# Editing a nanobody against an MscS C-terminal domain

The target, from a bacterial protein containing the C-terminal domain of the mechanosensitive channel MscS: MSLLIPIGVSYDSDPDRVEKILVQEAQKAAGEIAGFLKEPPPFVRFIPGFGDSSLNFTLICQIAEYVDQYLVQHELRKRIFKRFKEEGIEIPFPIRTVYLKQAKEQI

The starting nanobody: QVQLQESGGGLVQAGGSLRLSCAASGSIVSNNIMGWYRQAPGKQRELVAVIIIEEINYADSVKGRFTISRDNAKNTVYLQMDSLRPEDTAVYYCNAIDINRGGVEYWGQGTQVTVSS

Computed backbone of the complex, before any changes:
Amino acid sequence: MSLLIPIGVSYDSDPDRVEKILVQEAQKAAGEIAGFLKEPPPFVRFIPGFGDSSLNFTLICQIAEYVDQYLVQHELRKRIFKRFKEEGIEIPFPIRTVYLKQAKEQI
Amino acid sequence: QVQLQESGGGLVQAGGSLRLSCAASGSIVSNNIMGWYRQAPGKQRELVAVIIIEEINYADSVKGRFTISRDNAKNTVYLQMDSLRPEDTAVYYCNAIDINRGGVEYWGQGTQVTVSS
Repeated sequence: MSLLIPIGVSYDSDPDRVEKILVQEAQKAAGEIAGFLKEPPPFVRFIPGFGDSSLNFTLICQIAEYVDQYLVQHELRKRIFKRFKEEGIEIPFPIRTVYLKQAKEQI
Repeated sequence: QVQLQESGGGLVQAGGSLRLSCAASGSIVSNNIMGWYRQAPGKQRELVAVIIIEEINYADSVKGRFTISRDNAKNTVYLQMDSLRPEDTAVYYCNAIDINRGGVEYWGQGTQVTVSS
């Protein structure tokens, strides 16, 4: 089951650096957070890209069950926020919507 | 392997319209990330429009003029381009990202759009 997490950062950020950090944190978390699957590995795309006030990325994660989205999103956002603070990357507001898709609907 | 095939490009006068189509050989258009990109001579490929599951986004340069849509039954994504400008001249590419297979990307061969003044 796929979990899509929108992440926005300030326009003075380097998109390549942001992508690298997001991938690193997500791959590390996949080994540590219950319900966060290692396979397929999490990945990041600079999509939708340039927004009104932010550079916008989509982080794609695989989770075991529907209910795992709450723990995974909660823990992963905290790790990302901490890492962005350490790296001097600003997160502008507003709040983002999270999307889910079930992988097993193929029968 | 999914194959993407663009069509509908051509030569058009400024202020005119074109509709691009991207037909997929497999069931990928629904529930994935589908996008249109363009590359003008001497420039990097840039995102024009994208569907992220149910959410649609456009590059600022095309907002209000271009419309991305999809037909899941036909496995096809469209780009309606209205009020075309010479700056829209580029090769237009269809892209699909399979979110359930680690983000495997598929690209079409591209279709040329030329807007004359």

The site on the target combines strand residues, including Ser2, Leu4, Phe43, Arg45, Ile60 and Gln62, with a loop carrying Ile47 and Pro48. The nanobody's CDR3 meets the strands, while CDR2 lies mainly against the loop. Numbering is sequential along each chain, without an antibody scheme.

All structures and changes in binding here are computed, and none is measured. Every edit is to the nanobody, and each variant is compared with the parent sequence, the best design so far, which stays unless a replacement is named.

## Arg101→Lys and Gly103→Tyr

Problem: In CDR3, Arg101 has no steady partner, while Gly103 hydrogen-bonds through its backbone to target Arg45. What happens with lysine and tyrosine?

Solution: Predicted affinity is far lower, and no reliable pose emerges. Tyrosine may crowd the backbone bond, though the edits cannot be separated.

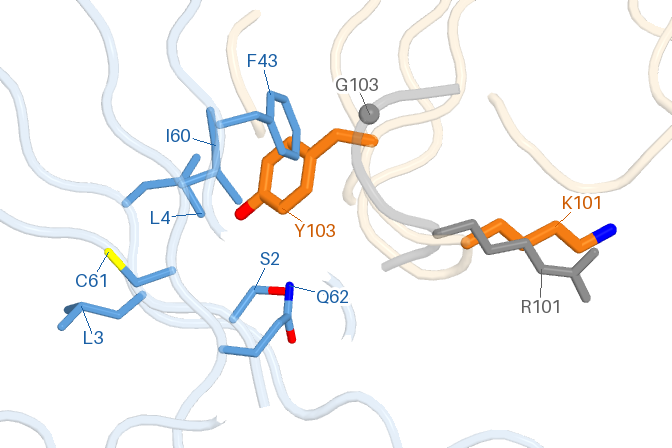
Arg101→Lys and Gly103→Tyr overlaid on the parent pose near target Ser2, Phe43 and Ile60, with old side chains gray, new ones orange and target residues blue. Only one of the repeated predictions is pictured each time, with dashes for its possible hydrogen bonds; the description keeps to bonds found in a majority of the models.

## Val50→Asn and Asn57→Met

Problem: In CDR2, Val50 rests against target Ile47 and Pro48, and Asn57 against Pro48. How does trading their polar and nonpolar characters fare?

Solution: The calculation strongly disfavors it and leaves the pose uncertain. An amide at 50 may suit this greasy loop poorly.

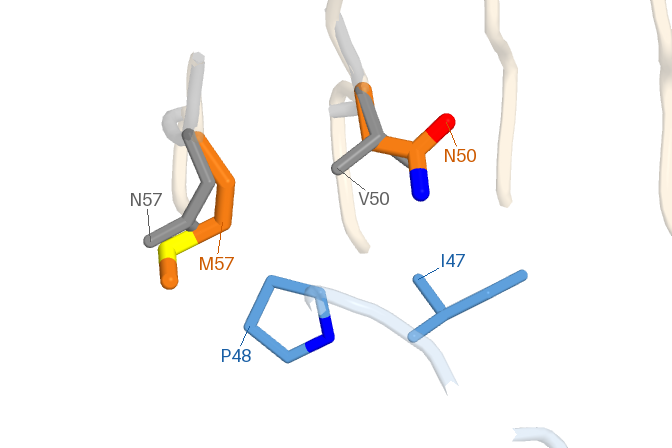
Val50→Asn and Asn57→Met overlaid near target Ile47 and Pro48.

## Ile33→Phe and Gly103→Ile

Problem: Ile33 in CDR1 touches target Ile47, and Gly103 bonds to target Arg45. What does enlarging both do?

Solution: It is predicted to diminish binding sharply. With no dependable pose, crowding at either position is only a guess.

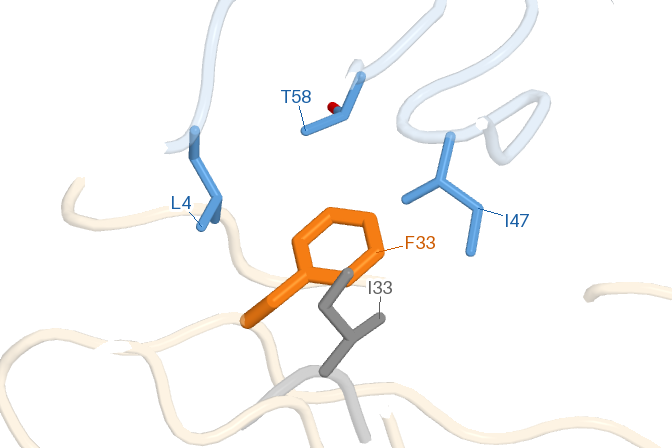
Ile33→Phe beside target Leu4, Ile47 and Thr58.

## Glu105→Asn

Problem: Glu105 in CDR3 forms a salt bridge with target Arg45. What follows from a shorter, neutral side chain?

Solution: Predicted affinity is lower, and the pose becomes uncertain. This lone edit suggests that the charge or reach of glutamate matters.

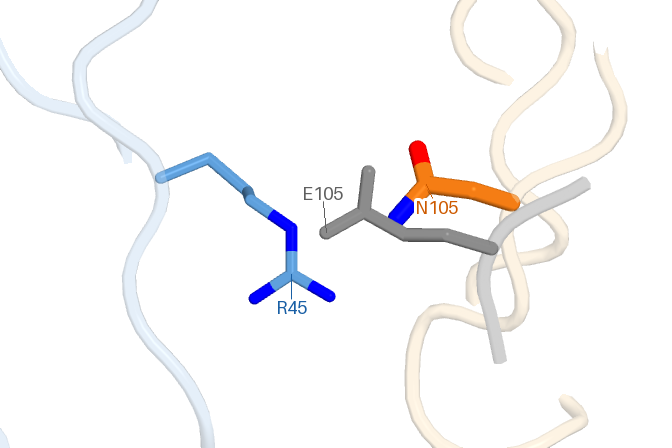
Glu105→Asn beside target Arg45.

## Gly102→Asp and Gly103→Met

Problem: Gly102 in CDR3 grazes target Pro40 and Phe43, and Gly103 bonds to target Arg45. What if both gain side chains?

Solution: The pair is heavily disfavored by the calculation, with no convincing placement. The loop may need the flexibility or small size of glycine.

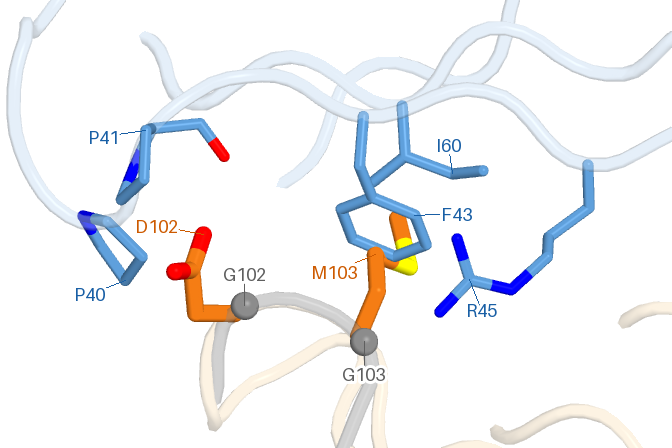
Gly102→Asp and Gly103→Met overlaid near target Pro40, Phe43 and Arg45.

## Ile99→Trp and Asn100→Arg

Problem: In CDR3, Ile99 lies against target Ser2 and Ile60 and bonds through its backbone to Gln62. Asn100 hydrogen-bonds to target Ser2. How do larger residues fare?

Solution: Predicted affinity falls steeply, and the pose is unresolved. Either may be too bulky against the strands.

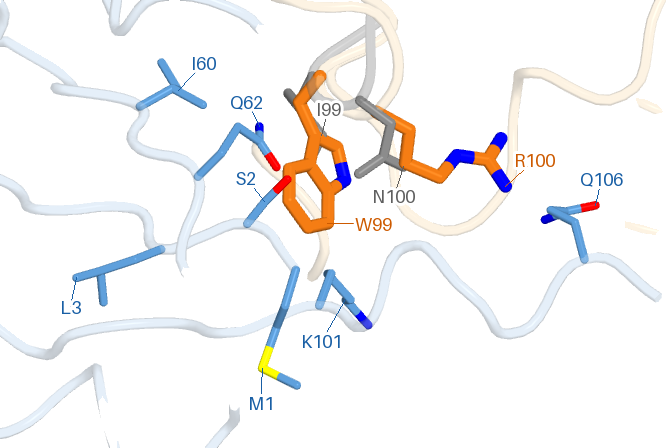
Ile99→Trp and Asn100→Arg overlaid near target Ser2, Ile60 and Gln62.

## Glu54→Gln

Problem: Glu54 in CDR2 has no lasting target contact. What does removing its charge do?

Solution: Predicted affinity is essentially unchanged. The pose shifts and Gln54 brushes target Lys101, apparently too lightly to matter.

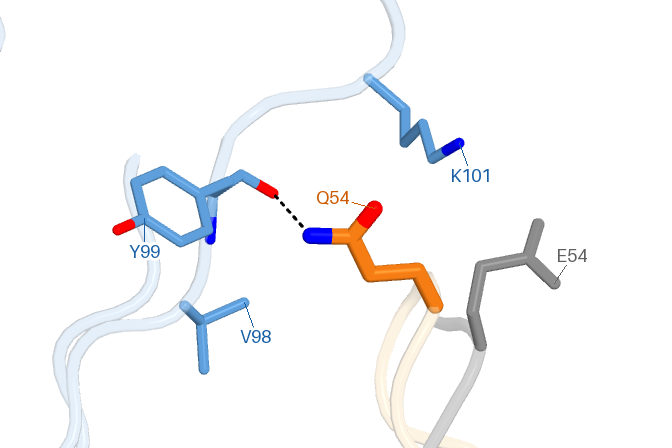
Glu54→Gln near target Val98, Tyr99 and Lys101.

## Arg101→Tyr and Gly103→Pro

Problem: Arg101 lacks a regular partner, and Gly103 bonds to target Arg45. What comes of an aromatic ring and a proline?

Solution: They are predicted to diminish binding, though less than the earlier pairs involving Gly103. No trustworthy pose results, and proline may distort the bonding backbone.

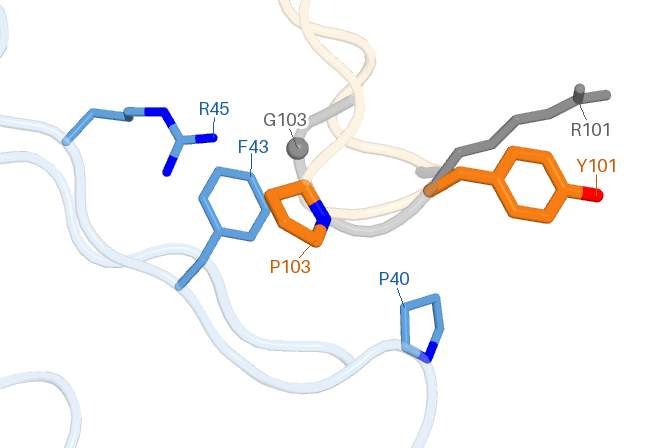
Arg101→Tyr and Gly103→Pro overlaid near target Pro40, Phe43 and Arg45.

## Asn57→Asp and Gly102→Met

Problem: Asn57 touches target Pro48, and Gly102 skims target Pro40 and Phe43. How do an acid and a long nonpolar side chain fare?

Solution: Predicted affinity is much lower, with no settled pose. Charge against proline or bulk at 102 could be responsible.

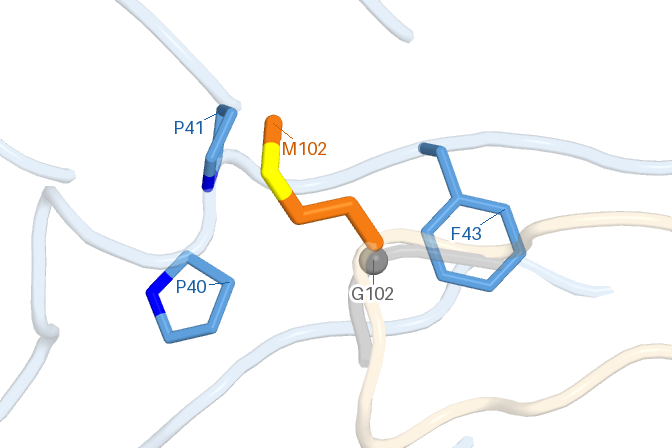
Gly102→Met beside target Pro40, Pro41 and Phe43.

## Asn100→Arg and Glu105→Arg

Problem: Asn100 bonds to target Ser2, and Glu105 pairs with target Arg45. What if both become positive?

Solution: The calculation strongly disfavors this and finds no reliable pose. Arg105 would probably repel target Arg45, and Arg100 may add to the cost.

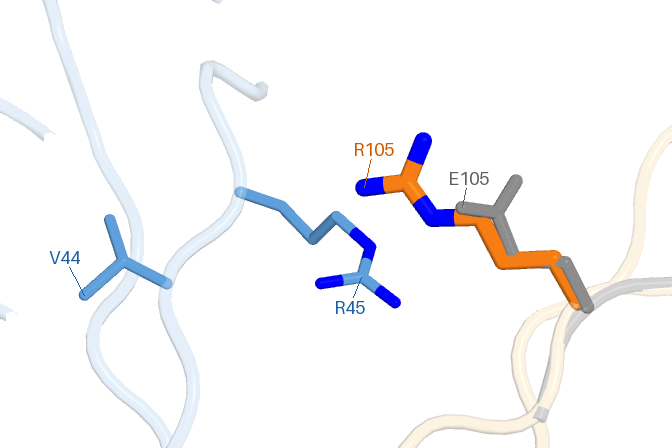
Glu105→Arg overlaid near target Val44 and Arg45.

## Asn57→Ser and Gly103→Leu

Problem: Asn57 meets target Pro48, and Gly103 bonds to target Arg45. What if one shrinks and the other grows?

Solution: Predicted affinity drops greatly, and the placement is uncertain. Every replacement of Gly103 has been disfavored, which implicates it, although each came with another edit.

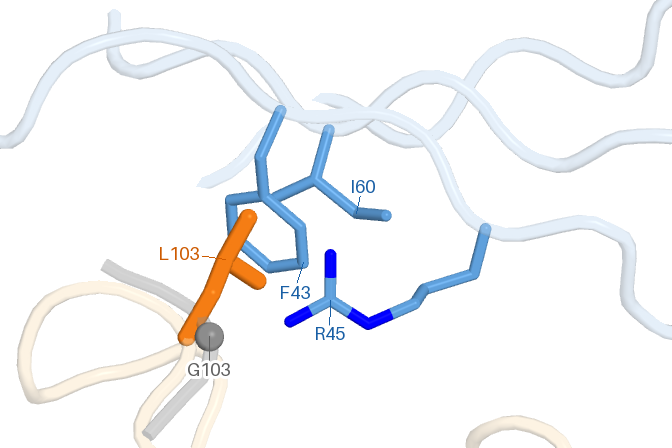
Gly103→Leu overlaid near target Phe43, Arg45 and Ile60.

## Val50→Met and Ile97→Phe

Problem: Val50 contacts target Ile47 and Pro48, while Ile97 in CDR3 lies against target Phe43 and Arg45. What does more nonpolar bulk do?

Solution: It is predicted to diminish binding severely, leaving no credible pose. One or both spaces may already be filled.

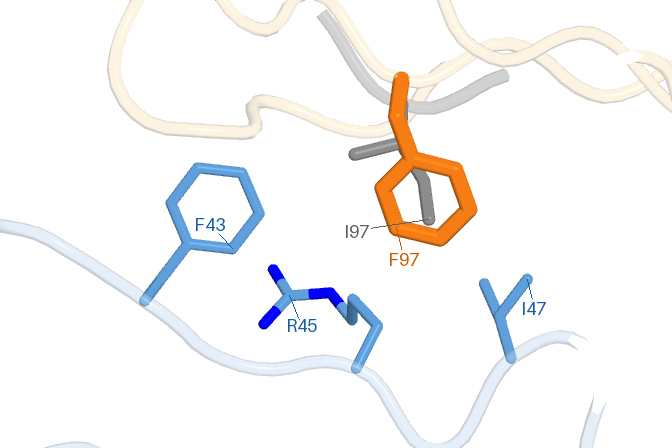
Ile97→Phe beside target Phe43, Arg45 and Ile47.

## Gly102→Ser

Problem: Gly102 only grazes target Pro40 and Phe43. What does a small polar side chain change?

Solution: Predicted affinity stays about level. Ser102 settles against target Pro41, so glycine appears dispensable here.

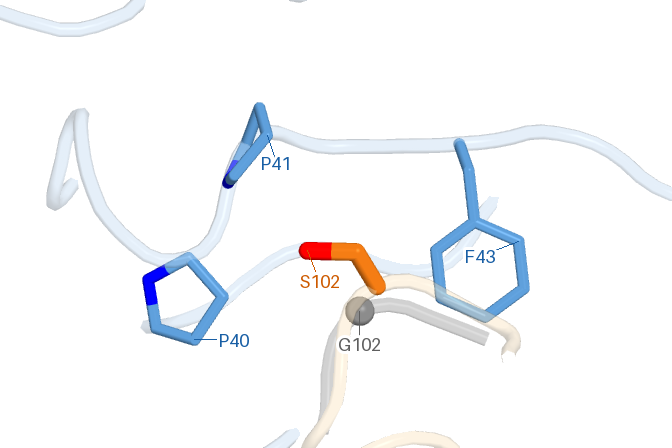
Gly102→Ser beside target Pro40, Pro41 and Phe43.

## Asn100→Gln

Problem: Asn100 hydrogen-bonds to target Ser2. What happens when its amide extends one carbon further?

Solution: The edit is predicted to boost binding, and this variant becomes the parent sequence. Gln100 loses the hydrogen bond and only brushes target Ser2, Pro40 and Gln62, so the contacts do not explain the gain.

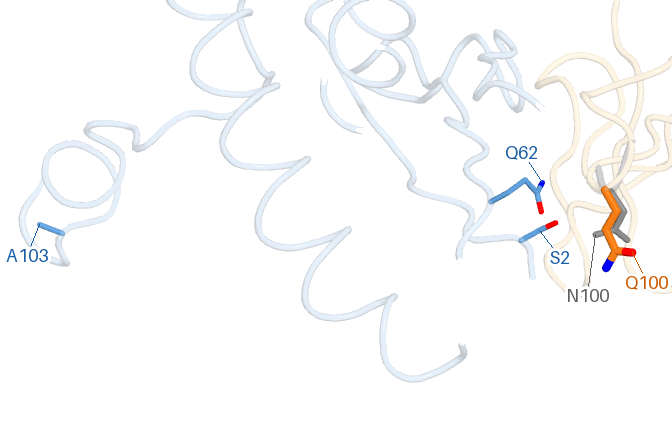
Asn100→Gln near target Ser2, Gln62 and Ala103.

## Asp98→Met and Ile99→Leu

Problem: Asp98 in CDR3 has no steady partner. Ile99 now touches target Ser2, Phe43 and Ile60, with its backbone bond to Gln62. How do methionine and leucine fare?

Solution: Predicted affinity is higher, and both edits enter the parent sequence. Met98 grazes target Phe43. Leu99 trades Phe43 for target Leu4 and keeps its other contacts, while nanobody Ile33 leaves target Ile47. A better fit for leucine, or removal of a charge near nonpolar surface, could explain the gain.

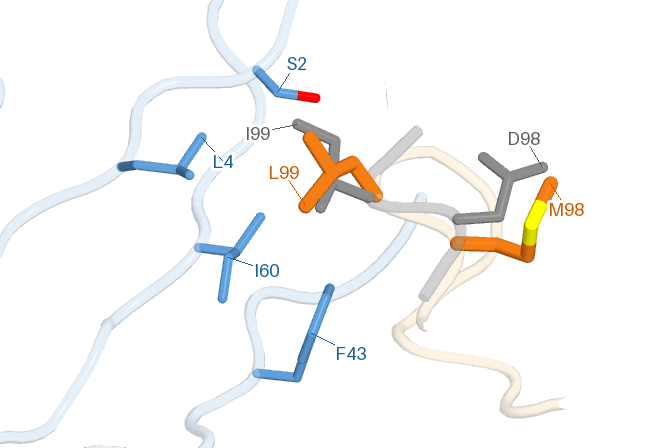
Asp98→Met and Ile99→Leu near target Ser2, Leu4, Phe43 and Ile60.

## Glu55→Tyr and Leu99→Ile

Problem: Glu55 in CDR2 has no stable contact. Leu99 lies against target Ser2, Leu4 and Ile60 and bonds to Gln62. What do tyrosine and a return to isoleucine bring?

Solution: Predicted affinity is far lower. Tyr55 hydrogen-bonds to target Arg96 and touches target Tyr99, and nanobody Arg101 forms a salt bridge with target Glu105. Ile99 keeps Leu4 and Gln62 but loses Ser2 and Ile60. The new contacts may draw the nanobody away from a better fit on the strands.

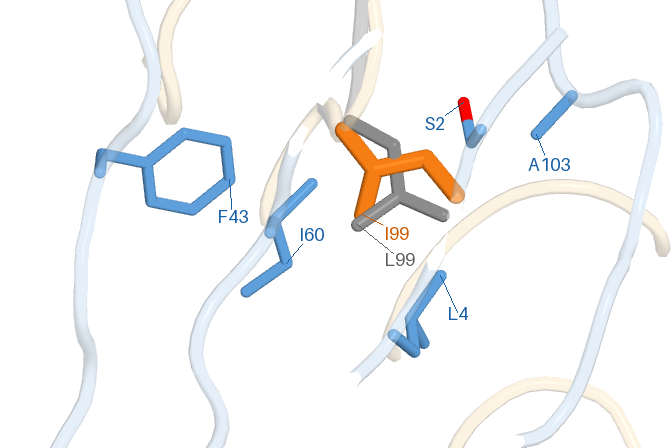
Leu99→Ile near target Ser2, Leu4 and Ile60, with the parent overlaid on the new pose.

## Leu99→Val and Gln100→Asn

Problem: Leu99 contacts target Ser2, Leu4, Ile60 and Gln62, and Gln100 brushes target Met1, Ser2, Pro40 and Gln62. What if both shorten?

Solution: The calculation shows no clear preference. Val99 loses only Ile60, and Asn100 swaps a light contact with Met1 for target Ala103. Contact with Ile60 thus seems optional, as does glutamine in this setting.

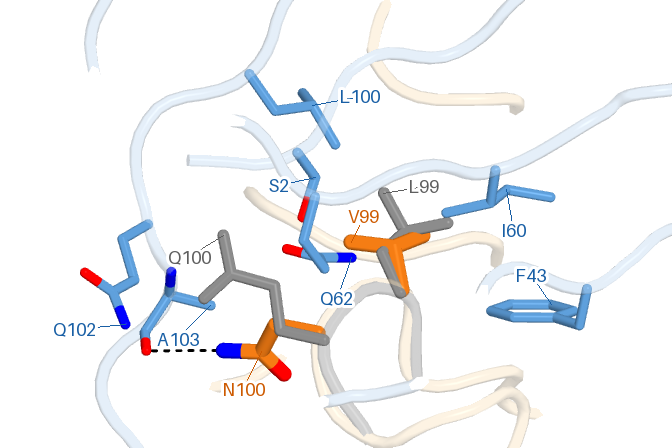
Leu99→Val and Gln100→Asn near target Ser2, Ile60 and Gln62, with the parent overlaid on the new pose.

## Leu99→Met and Gly102→Thr

Problem: Leu99 sits against target Ser2, Leu4 and Ile60 and bonds to Gln62, while Gly102 skims target Pro40, Pro41 and Phe43. How do methionine and threonine fare?

Solution: They are strongly disfavored by the calculation, and the pose is unclear. Methionine may be too long, or branched threonine may clash where serine fits.

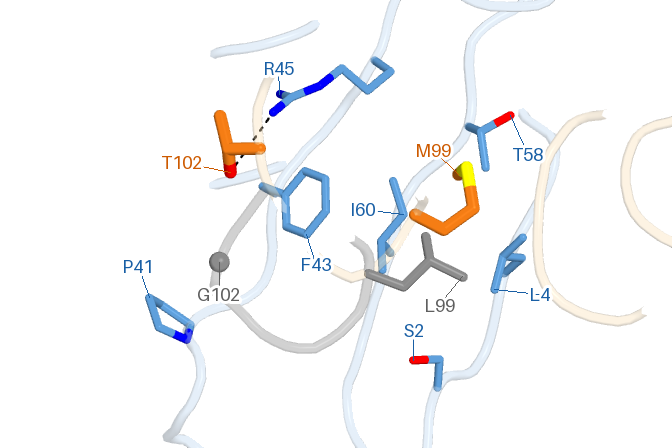
Leu99→Met and Gly102→Thr near target Leu4, Pro41, Phe43 and Ile60.

## Ile53→Arg and Asn57→Phe

Problem: In CDR2, Ile53 touches target Leu4, and Asn57 touches target Pro48. What do arginine and phenylalanine do?

Solution: They are predicted to boost binding, and both join the parent sequence. Arg53 stays against Leu4 and adds a hydrogen bond to the backbone of target Ser2. Phe57 rests on Pro48, and aromatic rings often pair well with proline. Nanobody Leu47 leaves Pro48, while nanobody Asp60 is no longer near the like charge of target Asp52. Any of these changes may contribute.

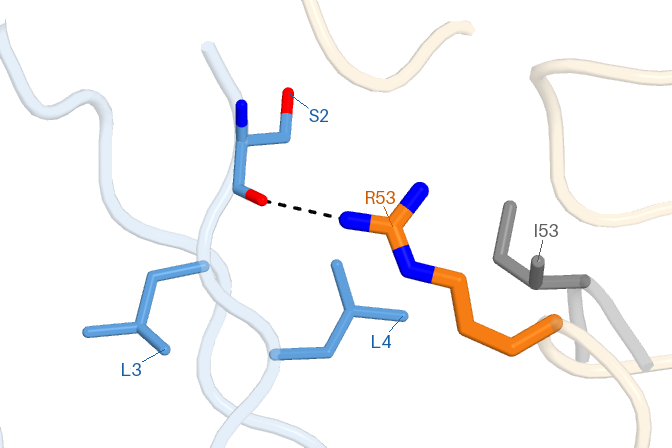
Ile53→Arg beside target Ser2, Leu3 and Leu4.

## What this target wants

The best design overall: QVQLQESGGGLVQAGGSLRLSCAASGSIVSNNIMGWYRQAPGKQRELVAVIIREEIFYADSVKGRFTISRDNAKNTVYLQMDSLRPEDTAVYYCNAIMLQRGGVEYWGQGTQVTVSS

It carries Ile53→Arg, Asn57→Phe, Asp98→Met, Ile99→Leu and Asn100→Gln. Its predicted affinity is far higher than the starting design's, and its interface is modelled with confidence.

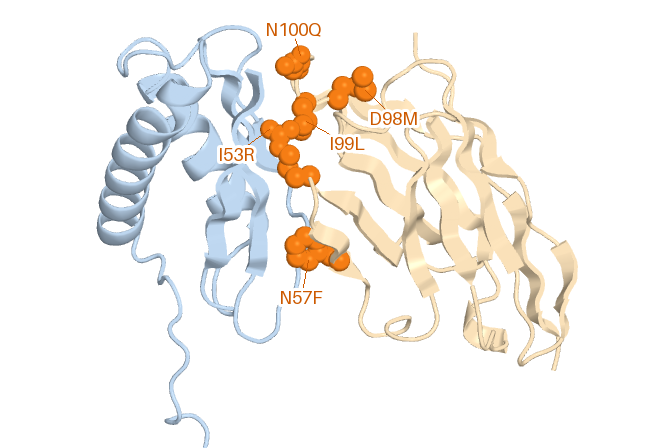
The final complex, with the target pale blue, the nanobody pale orange and side chains that differ from the start as orange spheres.

In CDR2, the predictions favor compact nonpolar Val50 and Ile52 against target Ile47. They also favor, as a pair, aromatic Phe57 on target Pro48 and long Arg53 reaching past target Leu4 to the Ser2 backbone.

In CDR3, they favor Ile97 against target Phe43 and Arg45, with Gly103 and acidic Glu105 holding that arginine. Position 99 suits a modest branched side chain such as leucine, touching target Ser2 and Leu4 while its backbone bonds to Gln62. Met98 and a neutral amide at 100 sit at the margin, and 102 accepts glycine or serine.

The calculations argue against losing the acid at 105. On the weaker evidence of paired edits, they also discourage replacing Gly103 or Val50, putting arginine at 100, and adding bulk at 33, 97 or 99, or anything larger than serine at 102.